Scientist: The target is a heat-shock protein from Thermaceae: MLEPLDRLETLRKLRELQRRLAELTYQLTGEEVAAWAPPVDVLEEEEAYVLLVDVPGVRPEDLELLEEGSVLTLAGVRHPLPGTYLQEERPYGVFRRTLHLPGPVEEGSAKATLRNGVLEIRLKKAPAKALPL

The starting nanobody, numbered sequentially like the target: QVQLVESGGGSVQAGGSLRLSCAASGSTSRINRMGWYRQAPGKQRELVAAINSSKIELYADFVKGRFTISRDNAKNTVYLQMNSLKPEDTAVYYCKAKDKGWFFGFSGDSYWGQGTQVTVSS

Backbone model:
Amino acid sequence: MLEPLDRLETLRKLRELQRRLAELTYQLTGEEVAAWAPPVDVLEEEEAYVLLVDVPGVRPEDLELLEEGSVLTLAGVRHPLPGTYLQEERPYGVFRRTLHLPGPVEEGSAKATLRNGVLEIRLKKAPAKALPL
Amino acid sequence: QVQLVESGGGSVQAGGSLRLSCAASGSTSRINRMGWYRQAPGKQRELVAAINSSKIELYADFVKGRFTISRDNAKNTVYLQMNSLKPEDTAVYYCKAKDKGWFFGFSGDSYWGQGTQVTVSS
Repeated sequence: MLEPLDRLETLRKLRELQRRLAELTYQLTGEEVAAWAPPVDVLEEEEAYVLLVDVPGVRPEDLELLEEGSVLTLAGVRHPLPGTYLQEERPYGVFRRTLHLPGPVEEGSAKATLRNGVLEIRLKKAPAKALPL
Repeated sequence: QVQLVESGGGSVQAGGSLRLSCAASGSTSRINRMGWYRQAPGKQRELVAAINSSKIELYADFVKGRFTISRDNAKNTVYLQMNSLKPEDTAVYYCKAKDKGWFFGFSGDSYWGQGTQVTVSS
């Protein structure tokens, strides 16, 4: 029977294949394929939505936010530290999260702060779009 | 090629304000993200604030609401309003622009300005 160490090595190889496939897909088609997605909490305040995104080890220059209506897209890349890895469990490479906000937001109001590996994103609520009178 | 020219640096007393400007020129049609980094002597260059073409703002934690980044897409110019300045804000401030590539760090080109000195005295 394969032992627990063999299973860990197999999982490591699977993640490496996923990263290589994403890189190859980009080289062949020019399309970015996400290798992982960060966990996200969404909080509601009286005048804002607040998102908390776990992105430890992601540099600010490797992050981007795109806002279109009530849809927020967080994308970026996490680079592994250079070195010889004896165990490799943390996902790295391109990540993406597309989130549908519970209500409308003021366009261009998103403000983000990266603190201790957590990206805090604040978006101002907007009034629901009024039907034509 | 993109050239970035910073302005607005200088000396100010603690609690004061400065407004930095960075104008991009040259092949600017693909620029998506612009922002400010700073470097104090003996320290690594660190992000202060960035803003993309959709005007979504990103701030470093140490900013704590004291600085505001803004952008004029028609002029390809980014501004940093710095209020409540502290002596620890003393550094050379560099403008950075990144073209559209895909905006992640391994496909787009980055451009840097020459830097502008900000000095905050007690």

Nothing here is measured; every structure and every effect on binding is a prediction.

The first mutant combines L58V and F104G. The binder's L58, in CDR2, rests against target A112 and T113, and its F104, in CDR3, against target E32 and A75. Is the pair likely to harm binding?

Colleague: Yes, likely very harmful. No reliable bound structure emerges. Both mutations remove hydrophobic bulk, but their effects cannot be separated, and the starting design remains our reference.

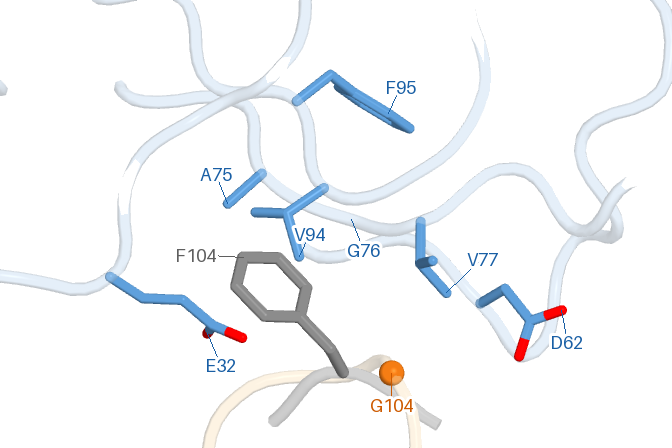
F104G near target E32, A75 and V77, with the old side chain gray, the new one orange and target residues blue. These views use one predicted model apiece and draw its polar contacts as dashes; the text goes by what most predictions agree on, which may be fewer bonds.

Scientist: Does F104L, replacing that same ring beside target E32 and A75, give better affinity than the reference?

Colleague: No, predicted affinity is about equal, so the reference stays. Leucine keeps E32 and loses A75, suggesting that an aromatic ring is optional here.

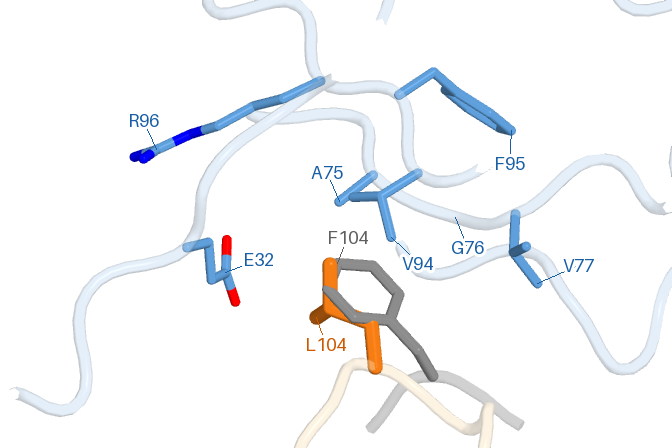
F104L near target E32, A75 and V77.

Scientist: The binder's neighboring F103 only grazes target E32. Briefly, what is the expected effect of F103Y?

Colleague: Essentially none is expected. Tyrosine lies against target E64, but the added hydroxyl and new contact bring no evident benefit. We keep phenylalanine.

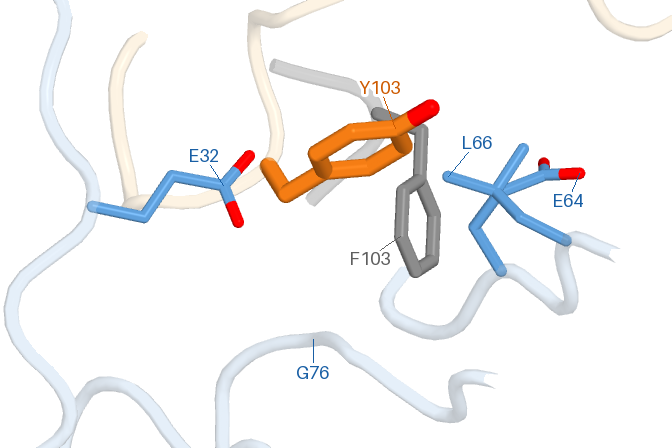
F103Y near target E32, E64 and L66, with the old binder laid onto the new pose.

Scientist: Next come I56V, E57D and F106V. In CDR2, I56 touches target L65, L66, E67 and A110, while E57 leans on K111 and forms backbone hydrogen bonds with A110 and A112. In CDR3, F106 meets target V77. Is harm likely?

Colleague: Yes, binding is predicted to suffer badly, with no dependable complex, so we drop them. Each side chain shrinks, which may loosen packing, though no single mutation can be blamed.

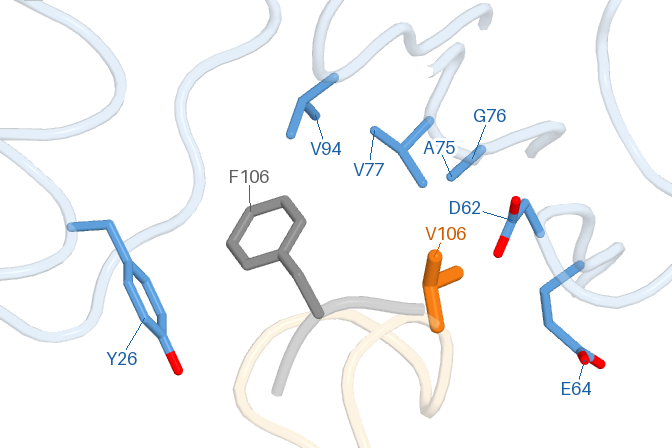
F106V near target A75, V77 and V94, with the mutant laid onto the earlier design's pose.

Scientist: Does L58Q alone, changing the leucine against target A112 and T113, improve affinity?

Colleague: No, predicted affinity is far poorer, and the binder finds no convincing placement. Glutamine probably brings a polar amide into a spot that favors hydrocarbon. Leucine stays, and its loss may also explain the first mutant.

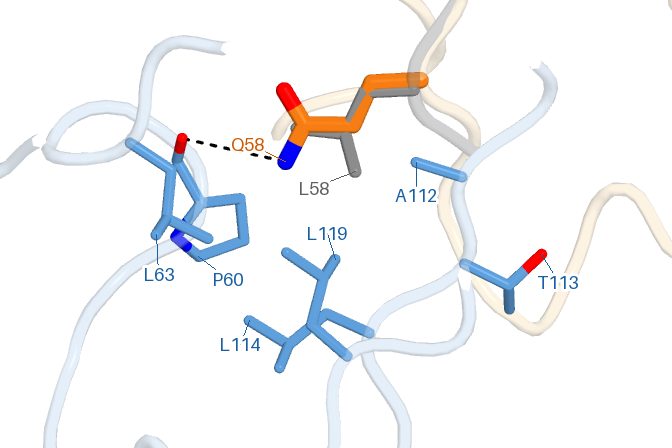
L58Q near target P60, L63, A112 and T113.

Scientist: The binder's S107, in CDR3, has no lasting contact with the target. What should S107R do?

Colleague: It is expected to enhance binding, and this mutant becomes the reference. Arginine forms salt bridges with target E23, on a helix, and E32, in a loop, and lies against Y26 and E32. The binder's W102 loses its contacts with Y26 and E32, but a long, positive side chain plausibly suits this acidic patch better.

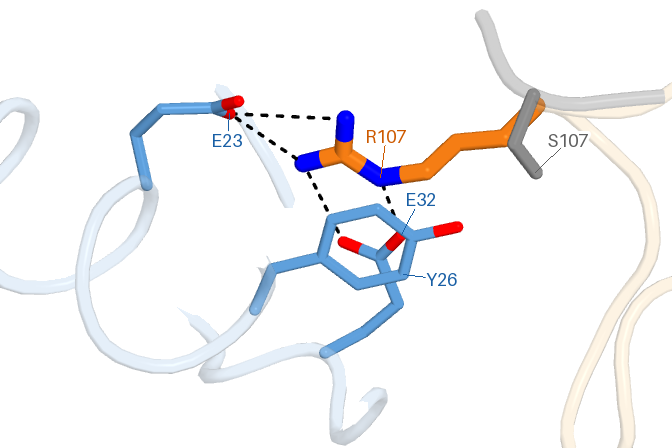
S107R near target E23, Y26 and E32.

Scientist: Now take K98P, F106L and R107G, all in CDR3. K98 hydrogen-bonds to the backbone of target E61, F106 currently touches target E32, G76, V77 and V94, and R107 makes those salt bridges. Are these likely to hurt?

Colleague: Yes, likely severely; no trustworthy complex is predicted, and the reference stands. Proline restricts the backbone, glycine loosens it, and positive charge disappears opposite an acidic surface. Any of these could contribute.

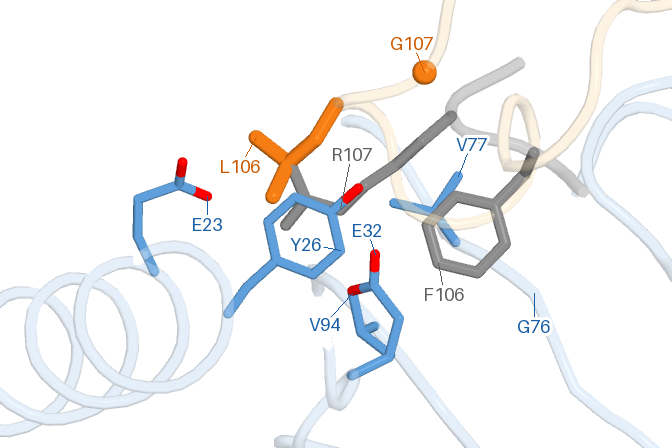
F106L and R107G near target E23, Y26, E32 and V77, with the mutant laid onto the earlier design's pose.

Scientist: Consider N52W with W102L. N52, in CDR2, hydrogen-bonds to target E64 and the backbone of L65, while W102 now just brushes target E31. Does affinity improve?

Colleague: Yes, predicted affinity is far better, making this the new reference. W52 retains a hydrogen bond to E64 and trades the one to L65 for packing against both residues. L102 has no persistent contact, and the binder's F106 leaves V77. Tryptophan's ability to donate a hydrogen bond while covering the strand is a plausible cause, but neither mutation appears alone.

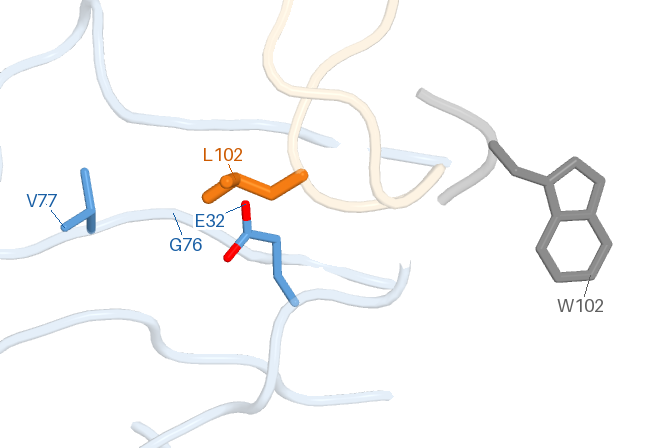
W102L near target E32, G76 and V77, with the old binder laid onto the new pose.

Scientist: Neither L102 nor F106 holds a steady target contact in this reference. What is expected from L102G with F106L?

Colleague: Little or no change in binding is expected, so neither is kept. G102 skims target Y26, and L106 settles against E32, E64, A75 and G76. Added contacts evidently need not mean a gain, although opposing effects could cancel.

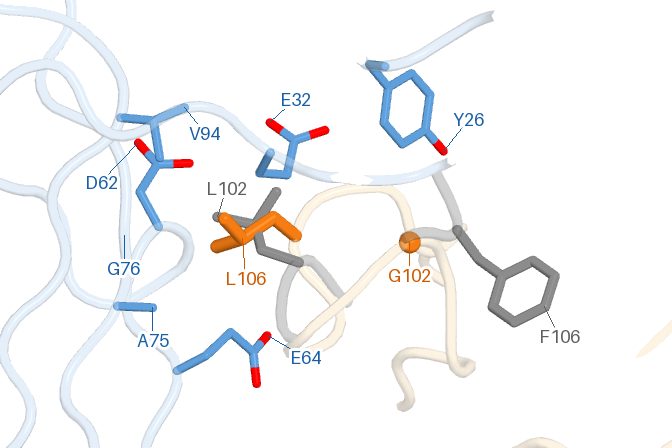
L102G and F106L near target Y26, E32, E64 and A75, with the old binder laid onto the new pose.

Scientist: Another mutant combines Y59W, F103W and F106L. Y59, in CDR2, pairs its backbone with target A112 and L114, F103 grazes target E31, and F106 has no stable partner. Is this likely harmful?

Colleague: No, likely beneficial, and all three enter the reference. W59 preserves the backbone pairing, W103 brushes target G30, and L106 again meets E32, E64, A75 and G76. The binder's L58 also gains contact with target P60 and L63. A snugger CDR2 may contribute, but credit belongs to the combination.

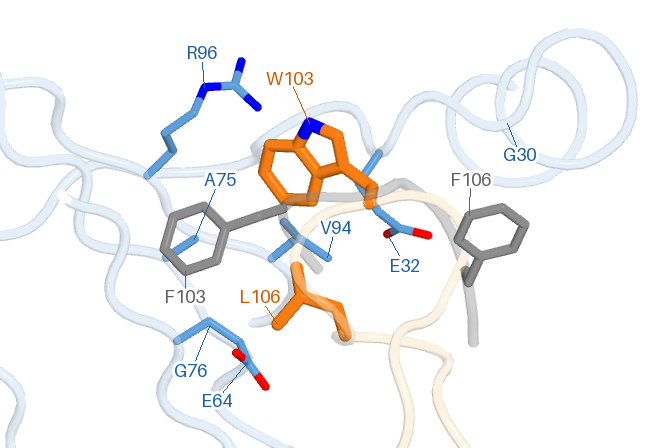
F103W and F106L near target G30, E32, E64 and A75, with the old binder laid onto the new pose.

Scientist: The binder's F104 now lies across target E64, L66, T73 and A75. Does F104L raise affinity in this setting?

Colleague: No, predicted affinity is again about equal, and we retain phenylalanine. Leucine touches only L66, so the ring's wider coverage seems to add little.

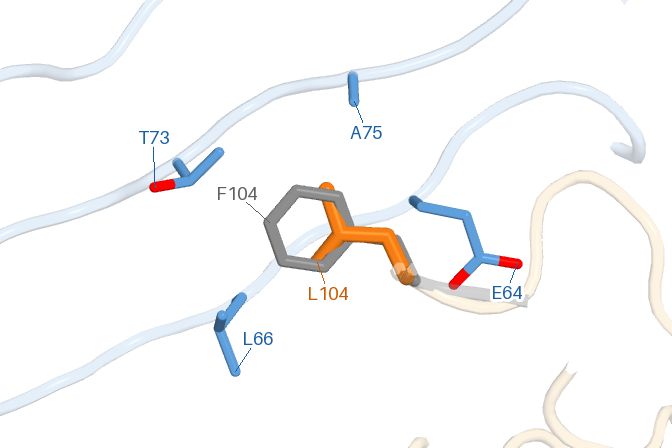
F104L near target E64, L66, T73 and A75.

Scientist: What about W52M, L58M and R107L? W52 covers target E64 and L65 and hydrogen-bonds to E64, L58 nestles against P60, L63 and A112, and R107 engages E23, Y26 and E32.

Colleague: They are expected to diminish binding greatly, so the reference holds. M52 loses the hydrogen bond and hardly reaches E64 and L65, whereas M58 keeps leucine's partners. L107 gives up the salt bridges and touches target R19, while the binder's L106 loses E32. The contacts point toward positions 52 and 107, without isolating either.

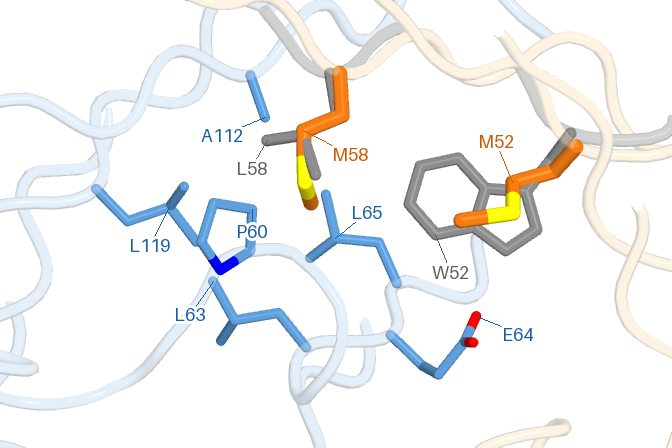
W52M and L58M near target P60, L63, E64, L65 and A112.

Scientist: Is L58K with F104L likely to harm binding? L58 sits against target P60, L63 and A112, and F104 against E64, L66, T73 and A75.

Colleague: Yes, likely very harmful, with no credible bound structure, so both are discarded. Since F104L alone is neutral on this reference, lysine is the probable cause. Burying a charge among nonpolar residues is costly, which fits the glutamine result.

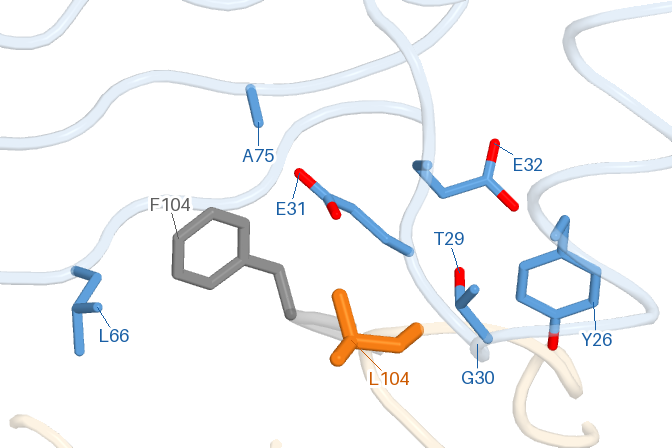
F104L near target E32, L66 and A75, with the mutant laid onto the earlier design's pose.

Scientist: In CDR2, K55 lightly touches target G108 and A110, and I56 contacts L65, L66, E67 and A110. Do K55N and I56Q give better affinity?

Colleague: No, about equal affinity is predicted, and the reference is unchanged. N55 stays peripheral, while Q56 keeps all of isoleucine's partners except L66. Position 56 seems more tolerant of polarity than 58, perhaps because the amide can reach water.

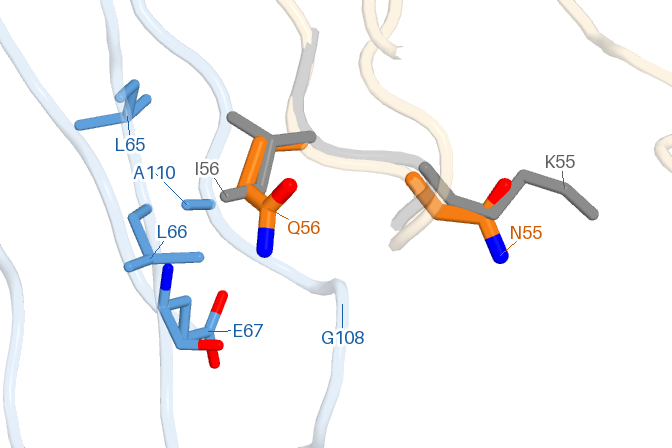
K55N and I56Q near target L65, L66, E67, G108 and A110.

Scientist: What is expected of R107N, replacing the arginine that lies against target Y26 and forms salt bridges with E23 and E32?

Colleague: Binding is expected to stay about the same, so arginine remains. N107 makes no lasting contact, and the binder's L102 and L106 lose target Y26 and E32, respectively. The contacts do not explain this tolerance. Arginine helps earlier, but its salt bridges appear dispensable in this later design.

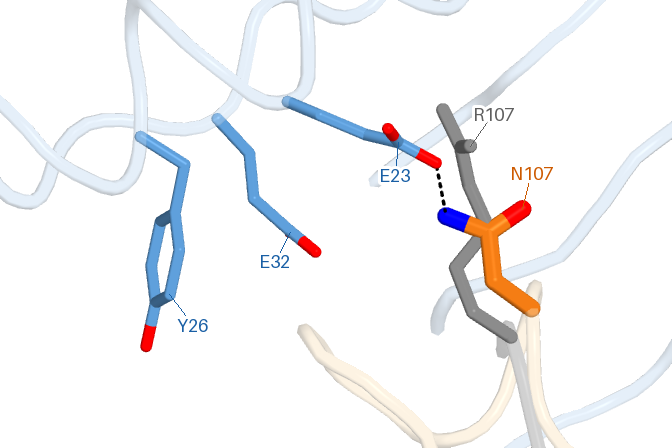
R107N near target E23, Y26 and E32.

Scientist: Which design comes out best overall?

Colleague: The one carrying N52W, Y59W, W102L, F103W, F106L and S107R, which is predicted to bind far better than the start, with a confidently modelled interface.

Its sequence is: QVQLVESGGGSVQAGGSLRLSCAASGSTSRINRMGWYRQAPGKQRELVAAIWSSKIELWADFVKGRFTISRDNAKNTVYLQMNSLKPEDTAVYYCKAKDKGLWFGLRGDSYWGQGTQVTVSS

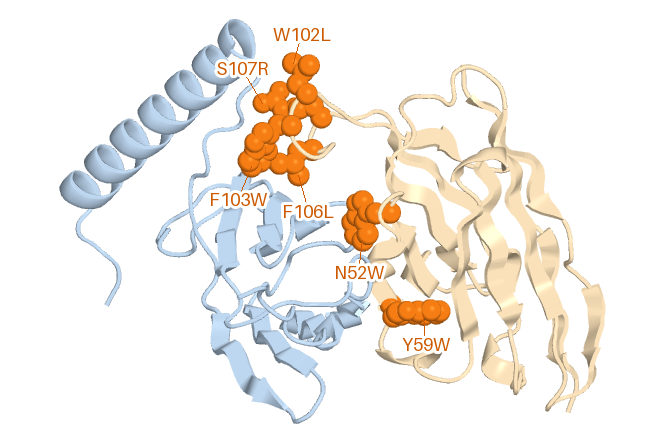
The whole final complex, with the target pale blue, the binder pale orange and side chains that differ from the start as orange spheres.

Scientist: What does this target want from a binder?

Colleague: The predictions favor a well-packed CDR2. Binder positions 57 and 59 pair through their backbones with target A110, A112 and L114. Between them, leucine at 58 fits against P60, L63 and A112, the clearest side-chain preference. Tryptophan at 52 suits target E64 and L65, though its individual contribution is uncertain. Nearby, the binder's R33 hydrogen-bonds to the backbone of target P60 and L63, and its D61 forms a salt bridge with target R115, but neither is varied.

CDR3 looks more forgiving. Phenylalanine or leucine serves at 104, leucine fits at 106, and positive K98 and R107 complement target E64 and the E23/E32 patch, although asparagine can replace that arginine. Above all, the predictions argue against a polar or charged residue at 58. They also disfavor the combinations that shrink several contacting side chains at once or put proline and glycine at 98 and 107.